# Substitutions in a nanobody against a helix-turn-helix regulator

The target is a helix-turn-helix transcriptional regulator from Actinomycetes, or possibly one domain of it. The site on it combines helices, strands and loops, and mixes charged side chains with nonpolar ones. Every structure and every effect on binding described here is computed, not measured.

Target sequence: MIDGSCQTFVSDCQVRAAAELINHAWDPVVLSALRLGPTRRKELLMRIAGVSDKVLTQALQRLQARGLVVKVSSTDQASGRAGVVYQLSMLGESFANGPLAQLAQWAADNQDELVGPSATS

Starting nanobody: EVQLVESGGGLVQAGGSLRLSCVASGITVETAYLAWYRQPPGNERDWVATISPDFILYADSVKGRFTVSRDNAKNTLYLQMNSLEPEDTATYYCWDYQNRIWGQGTLVTVSS

Predicted structure:
């Protein structure tokens, strides 16, 4: 049989499962951007500085597959036209507003120690 | 301080209608991102509808039966519920995305 560390340490397996939700660098950024409410794809692309169209598509697909993000039909209040927005699921809200927000806060609190050598001036 | 206070819940027969209110303070409903959620007895909270300055969204299960609106003068969000079904029985909550605030909820019971 296998080494058994994951089989015998449920908390270790749960840590790995949680970490895998943010394994791709843009996935937590997309989740964080959606904390502000449901968002059209074009607005999301503008809101996330530096993300390419292809990378955003891949992140949204992964996040939808994991049940953290859902696509919803929308009605534009000004024009009445139908469209599509992305929003956090209830699970996505729980993760984004809880542990992910805590990770972001920790990073902000420790920013100076995390900055590389080129940021000295 | 931001507060959201729901009201208008009650007992209604299937096929009936009910209008819920969410009175806001500490925010401006006209520019806010606000939502209705519901929690059926013994179940998780489910998303119902969202309104923002730009768009309105509905869950598939309520589309065509429920309408979200707001009265900016009263700083109030509304949920008009028509053609109610027993499956709509839940405590209904108003949610503010920016401030992460829930109201206390208002119970809707739909009898068959």
């Amino acid at each position: 049989m296998i080494d058994g560390s994951c089989q015998t340490f449920v908390s270790d397996c749960q840590v790995r499962a949680a970490a895998e939700l943010i394994n791709h660098a843009w996935d937590p950024v997309v989740l964080s951007a959606l904390r502000l409410g449901p968002t059209r794809r074009k607005e999301l692309l503008m809101r996330i500085a530096g993300v390419s169209d292809k990378v955003l598509t891949q992140a949204l697909q992964r996040l939808q597959a994991r049940g953290l993000v859902v696509k919803v039909s929308s009605t534009d209040q000004a024009s009445g036209r139908a469209g599509v927005v992305y929003q956090l699921s209830m699970l996505g809200e729980s993760f984004a507003n809880g542990p992910l927000a805590q990770l972001a806060q920790w990073a902000a609190d420790n920013q100076d120690e995390l900055v590389g050598p080129s940021a000295t001036s | 301080e931001v507060q959201l206070v729901e009201s208008g819940g009650g007992l209604v027969q299937a096929g009936g209608s009910l209008r819920l209110s969410c009175v806001a303070s500490g925010i401006t409903v006209e520019t806010a991102y606000l939502a209705w959620y519901r929690q059926p007895p013994g179940n998780e909270r489910d998303w119902v509808a969202t309104i923002s300055p730009d768009f309105i969204l509905y869950a598939d299960s309520v589309k065509g039966r429920f309408t979200v609106s707001r009265d900016n003068a009263k700083n109030t969000l509304y949920l008009q519920m028509n053609s109610l079904e027993p499956e709509d029985t839940a405590t209904y909550y108003c949610w503010d995305y920016q401030n992460r605030i829930w109201g206390q909820g208002t119970l809707v019971t739909v009898s068959s």

Residues are numbered sequentially along each chain, not by an antibody scheme. At the outset, the binder's CDR2 lies against target Pro38, Arg40, Ser74, Gln77 and Val85. In CDR3, binder Tyr97 rests on the target's Gly37–Pro38 loop, while binder Arg100 hydrogen-bonds to target Asn97 and the backbone of Arg35.

Each mutant is made from the best design so far, the incumbent, and compared with it. Substitutions always refer to the binder.

## p.Phe55Leu

With p.Phe55Leu, the binder is expected to bind about as tightly as before. In CDR2, Phe55 lies against target Pro38, Arg40 and Val85. The smaller leucine keeps Arg40 and Val85 but gives up Pro38, and binder Asp54 gains a salt bridge to target Arg40. The aromatic ring seems dispensable, perhaps because loss and gain offset each other. The starting design remains the incumbent.

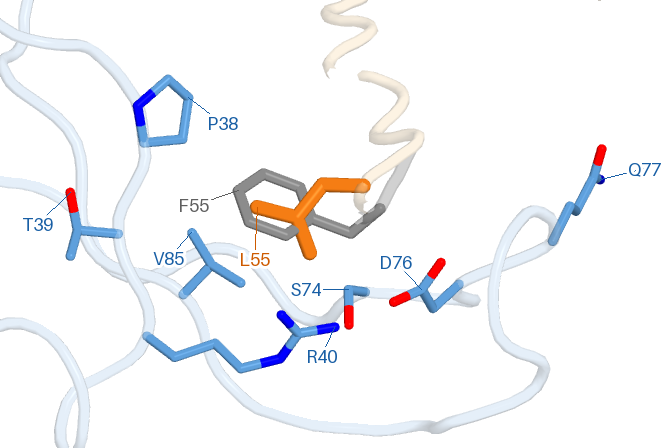
Position 55 in p.Phe55Leu near target Pro38, Arg40 and Val85, with the old side chain gray, the new one orange and target residues blue. In every panel, a dashed line is a polar contact in that particular model; a bond that most other predictions lack is treated as absent in the text.

## p.Tyr97His

With p.Tyr97His in place, the target is predicted to be engaged far worse than by the incumbent. Tyr97 in CDR3 covers target Gly37 and Pro38, and glycine and proline offer a good surface for a broad ring. Histidine is smaller and more polar, so it may cover this loop poorly. The mutant has no reliable placement in which to check that, and Tyr97 stays.

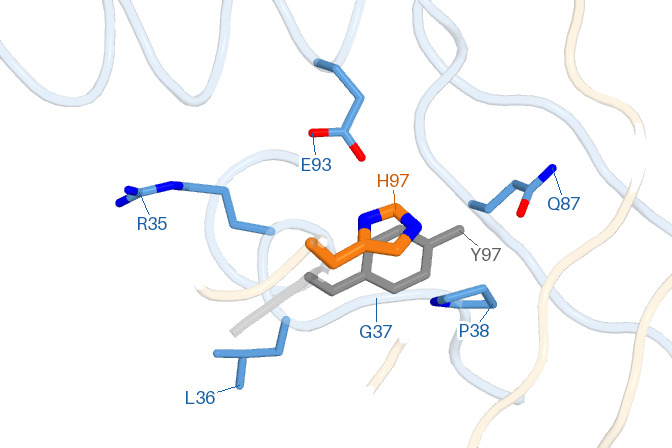
The p.Tyr97His substitution beside target Leu36, Gly37 and Pro38.

## p.Asp54Glu + p.Phe55Arg

For p.Asp54Glu + p.Phe55Arg, the affinity forecast points up. Previously, Asp54 made a backbone hydrogen bond with target Gln77, and Phe55 offered only packing. Now Glu54 lies against target Glu43 and forms a salt bridge with target Arg47. Arg55 bridges to target Glu43 and Asp76, although it also sits against the like-charged Arg40.

The binder shifts on the target. Its Ile56 takes over the backbone bond to Gln77, Tyr33 reaches target Leu36, and Trp47 reaches target Pro38. Binder Tyr37 leaves target Met90, Trp47 leaves Gln87, and Thr50 leaves Pro38. Matching charges is a plausible source of the gain, but neither substitution can be credited alone. Both are carried into the new incumbent.

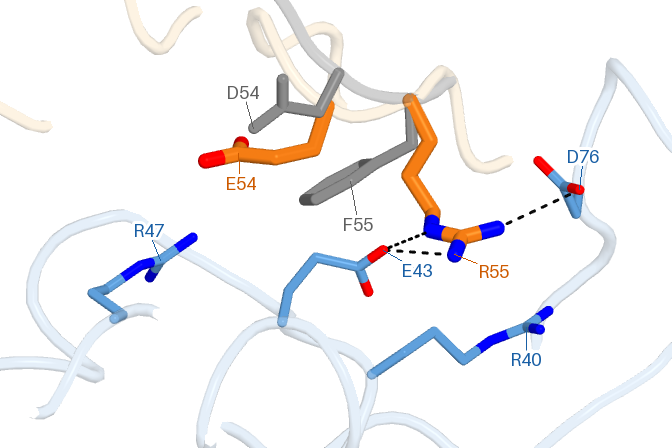
The p.Asp54Glu + p.Phe55Arg pair among target Arg40, Glu43, Arg47 and Asp76, with the old binder laid onto the new pose.

## p.Arg55Lys

For binding to the target, p.Arg55Lys is predicted to be strongly detrimental. Lysine keeps the positive charge, yet no dependable pose emerges. Arginine's flat guanidinium group spreads its hydrogen-bond donors widely, which may let it span target Glu43 and Asp76 where lysine's compact amino group cannot. Charge alone appears insufficient, and Arg55 is retained.

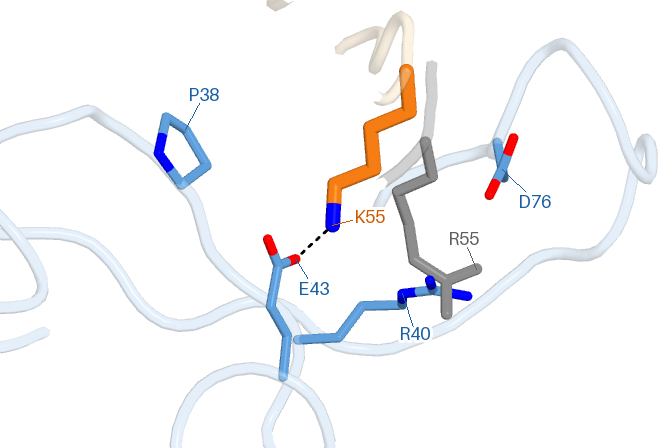
The p.Arg55Lys substitution near target Arg40, Glu43 and Asp76.

## p.Glu54Thr + p.Ile56Leu

Predicted affinity for the p.Glu54Thr + p.Ile56Leu mutant falls steeply. Threonine is short and neutral, so it cannot reproduce Glu54's salt bridge to target Arg47. Leucine moves the branch point of Ile56, which lies against target Gln77 and bonds to it backbone to backbone. Either change could matter, and the pose is too uncertain to separate them. Neither is kept.

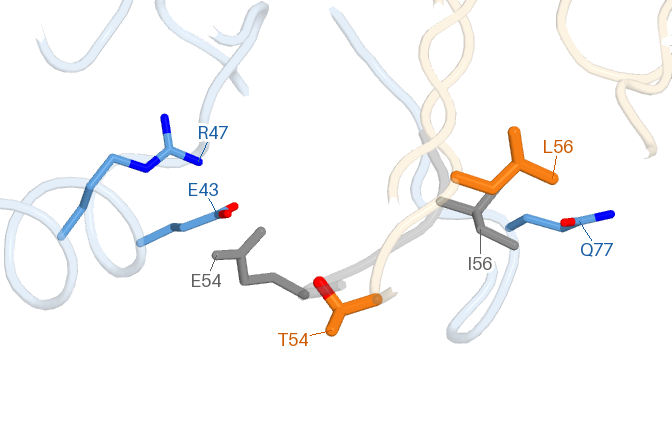
The p.Glu54Thr + p.Ile56Leu pair with target Glu43, Arg47 and Gln77.

## p.Leu57Ile + p.Arg100Phe

The computed verdict on p.Leu57Ile + p.Arg100Phe is a probable severe impairment. In the incumbent, Leu57 nestles among target Arg40, Ser74, Asp76 and Val85. Arg100 forms a salt bridge with target Glu93 and hydrogen-bonds to target Asn97 and the Arg35 backbone. Phenylalanine can make none of those bonds, so it is the more obvious suspect. However, the mutant cannot be placed with confidence and isoleucine may contribute. The incumbent stands.

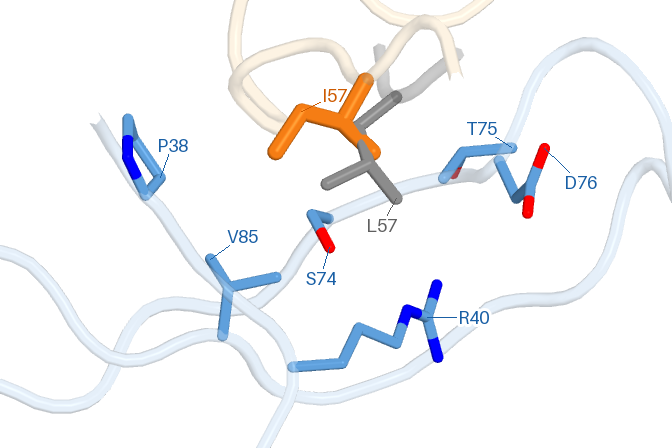
The p.Leu57Ile substitution near target Arg40, Ser74, Asp76 and Val85.

## p.Glu54His

With p.Glu54His, the binder is expected to bind much less tightly. Position 54 gives up target Glu43 and the salt bridge to Arg47, and the histidine turns up against target Met90 instead. Binder Arg55 also loses its packing on target Arg40, Leu57 leaves Val85, and Asp60 loses a hydrogen bond to Ser73. This single substitution suggests that the acid helps hold the whole arrangement in register. Glu54 stays.

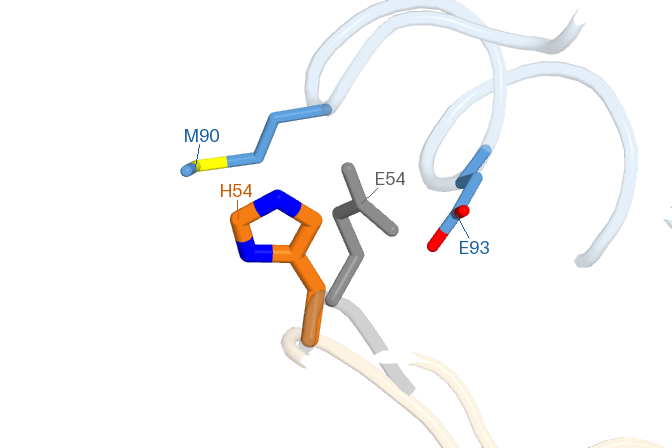
The p.Glu54His substitution near target Met90 and Glu93, with the old binder laid onto the new pose.

## p.Tyr58Gln

With p.Tyr58Gln in place, the modelled binder engages the target better than the incumbent does. At this CDR2 position, tyrosine and glutamine make the same contacts: a backbone-to-backbone hydrogen bond with target Thr75, plus packing and hydrogen bonding with target Gln77. The addition lies in the framework, where the backbone of binder Val68 now bonds to Gln77. A slimmer side chain may let the target loop settle closer, though the local contacts do not explain the gain. This mutant becomes the incumbent.

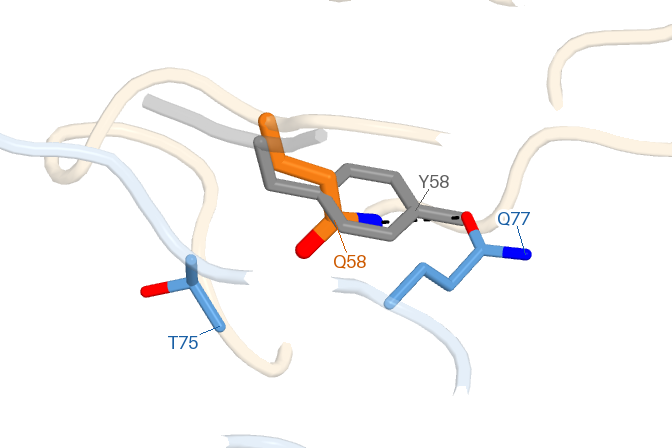
The p.Tyr58Gln substitution beside target Thr75 and Gln77.

## p.Arg100Asn

For p.Arg100Asn, the affinity forecast points down. Asparagine still touches target Asn97, but the hydrogen bonds to Asn97 and the Arg35 backbone disappear, along with the salt bridge to Glu93. Binder Arg55 and Leu57 also lose some packing, and new contacts from binder Trp47, Asp60 and Trp95 do not compensate. Arginine's reach and charge seem worth the cost of sitting near the positive target Arg35, so Arg100 remains.

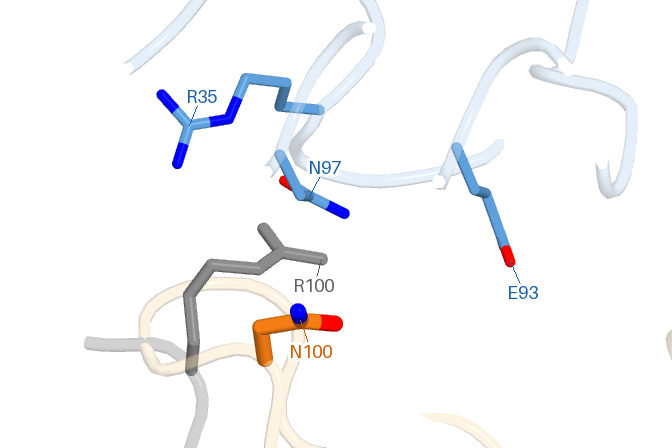
The p.Arg100Asn substitution with target Arg35, Glu93 and Asn97.

## p.Leu57Phe

The substitution p.Leu57Phe is predicted to be detrimental to binding. Phenylalanine touches target Arg40 and Val85, just as leucine does in the incumbent. Binder Trp47 gains target Val72, but binder Arg55 no longer lies against target Arg40. The larger ring may crowd its neighbours without finding new partners. It is not adopted.

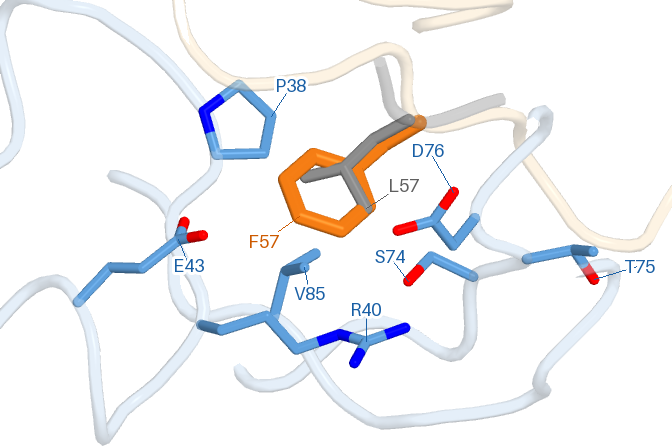
The p.Leu57Phe substitution near target Pro38, Arg40 and Val85.

## p.Leu57Val

Predicted affinity for the p.Leu57Val mutant goes up. The shorter valine keeps target Val85 and lets go of target Arg40, while binder Tyr97 gains contact with target Pro38. Taken with the phenylalanine result, this suggests that a compact hydrophobic residue at 57 helps the rest of the interface seat itself. Val57 joins the incumbent.

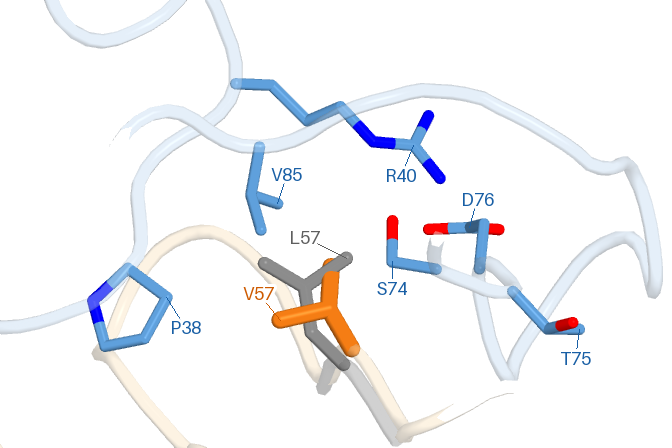
The p.Leu57Val substitution near target Pro38, Arg40 and Val85.

## p.Thr50Pro + p.Tyr97Gln

On this target, p.Thr50Pro + p.Tyr97Gln is modelled as a probable major impairment. In CDR2, proline touches target Pro38 as threonine did, but it removes a backbone amide hydrogen and restricts the chain. Gln97 trades tyrosine's packing across target Leu36, Gly37 and Pro38 for packing on Leu36 alone and hydrogen bonds to the Leu36 and Gly37 backbone.

Binder Trp47 gains a hydrogen bond to target Gln87, but Glu54 loses both target Glu43 and Arg47. The new hydrogen bonds do not rescue the design, and the damage cannot be assigned to one substitution. Both are discarded.

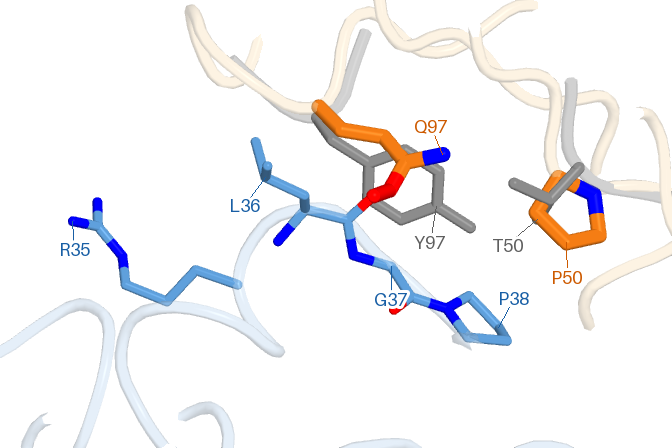
The p.Thr50Pro + p.Tyr97Gln pair along target Leu36, Gly37 and Pro38.

## p.Tyr33Trp

With p.Tyr33Trp, the binder is expected to bind less tightly. Both rings at this CDR1 position rest on target Leu36. With tryptophan, however, binder Thr50 leaves target Pro38 and Arg55 loses its packing on Arg40. Binder Glu54 stops packing against target Glu43 but is left near its like charge. The extra bulk may nudge CDR2 out of place, and Tyr33 is retained.

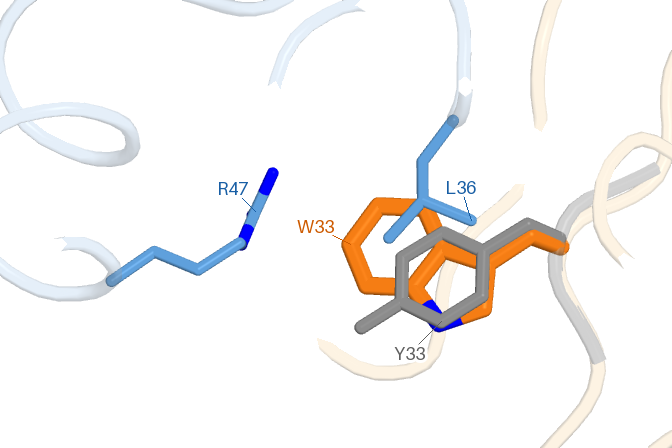
The p.Tyr33Trp substitution with target Leu36 and Arg47.

## p.Ile56Leu + p.Gln58Tyr

With p.Ile56Leu + p.Gln58Tyr in place, predicted engagement is far worse than the incumbent's. Leu56 still touches target Gln77 but lacks isoleucine's backbone bond to it. Tyr58 only grazes target Val72 and Ser73, without glutamine's bonds to Thr75 and Gln77. The binder shifts, and its Glu54 loses target Glu43 and Arg47.

Tyr58 made those bonds in an earlier incumbent, which casts suspicion on Leu56, although leucine is never tested alone. Neither substitution is kept.

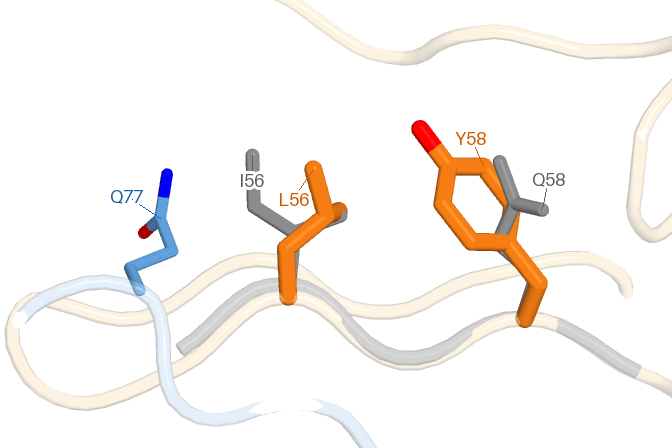
The p.Ile56Leu + p.Gln58Tyr pair near target Gln77, with the old binder laid onto the new pose.

## p.Tyr97Leu

For p.Tyr97Leu, the affinity forecast points sharply down. Leucine keeps target Leu36 but not Gly37 or Pro38. Binder Tyr33, Thr50 and Glu54 all lose packing, despite new contacts from binder Glu44 and Asp60. Hydrophobicity alone seems inadequate here. As with histidine and glutamine, the likely shortfall is tyrosine's broad coverage of the loop, so Tyr97 stays.

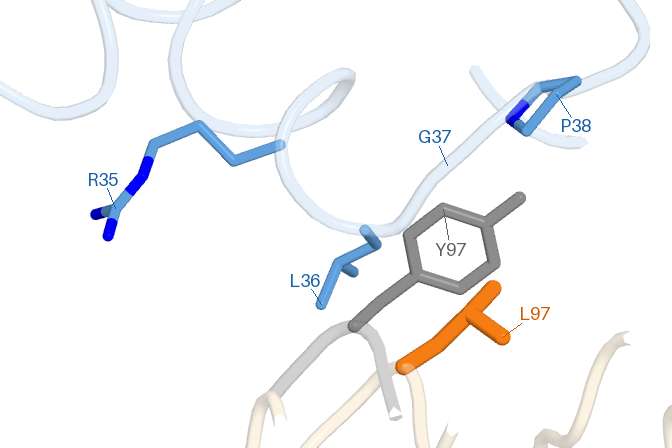
The p.Tyr97Leu substitution beside target Leu36, Gly37 and Pro38.

## p.Gln58Ser

For binding to the target, p.Gln58Ser is predicted to be roughly neutral. Serine preserves the backbone bond to target Thr75 while losing both packing and hydrogen bonding with target Gln77. Those lost contacts therefore seem to add little, and glutamine's earlier advantage may come from shedding the tyrosine ring. The incumbent keeps Gln58.

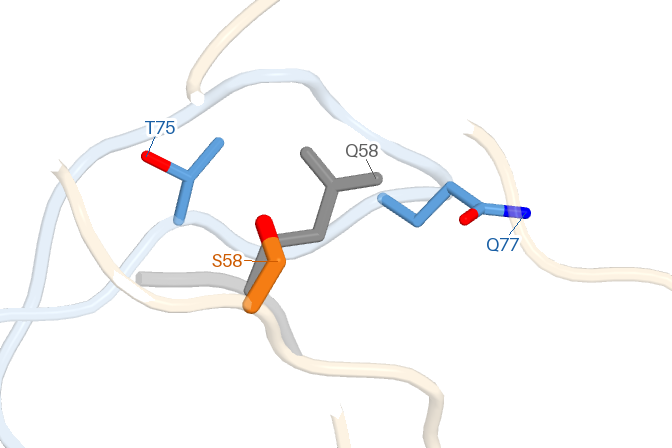
The p.Gln58Ser substitution beside target Thr75 and Gln77.

## The resulting design

The best design carries p.Asp54Glu + p.Phe55Arg + p.Leu57Val + p.Tyr58Gln, all in CDR2. It is predicted to bind far better than the starting nanobody, and its interface is modelled with confidence.

Final nanobody: EVQLVESGGGLVQAGGSLRLSCVASGITVETAYLAWYRQPPGNERDWVATISPERIVQADSVKGRFTVSRDNAKNTLYLQMNSLEPEDTATYYCWDYQNRIWGQGTLVTVSS

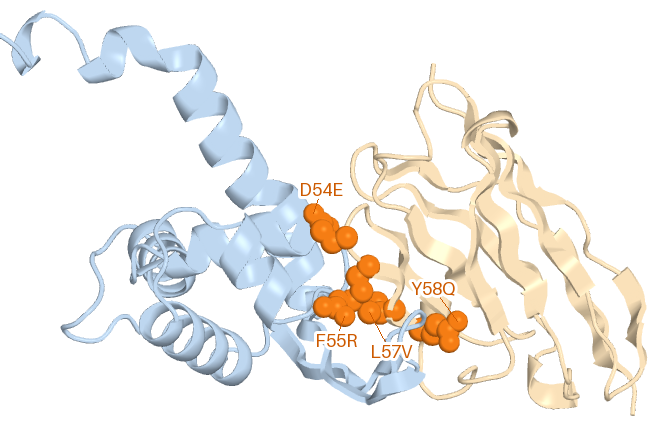
The whole final complex, with the target pale blue, the binder pale orange and side chains that differ from the start shown as orange spheres.

## What this target wants from a binder

The predictions favor complementary charges in CDR2: binder Glu54 facing target Arg47, and binder Arg55 spanning target Glu43 and Asp76. In this pose, histidine at 54 and even lysine at 55 fare very poorly.

Further along CDR2, they favor backbone pairing of binder 56 with target Gln77 and of binder 58 with target Thr75. Isoleucine is the safer choice at 56, since both mutants containing leucine do badly, albeit with a second substitution. Position 57 prefers a small hydrophobic residue against target Val85, and 58 accepts glutamine or serine.

In CDR3, they favor Tyr97 across the target's Leu36–Pro38 stretch, and Arg100 reaching target Glu93, Asn97 and the Arg35 backbone. They argue against smaller side chains at 97, neutral ones at 100, and added bulk at 33, 57 or 58. Even a chemically conservative substitution can unsettle this modelled interface, so check what happens to the neighbouring contacts as well as to the changed residue.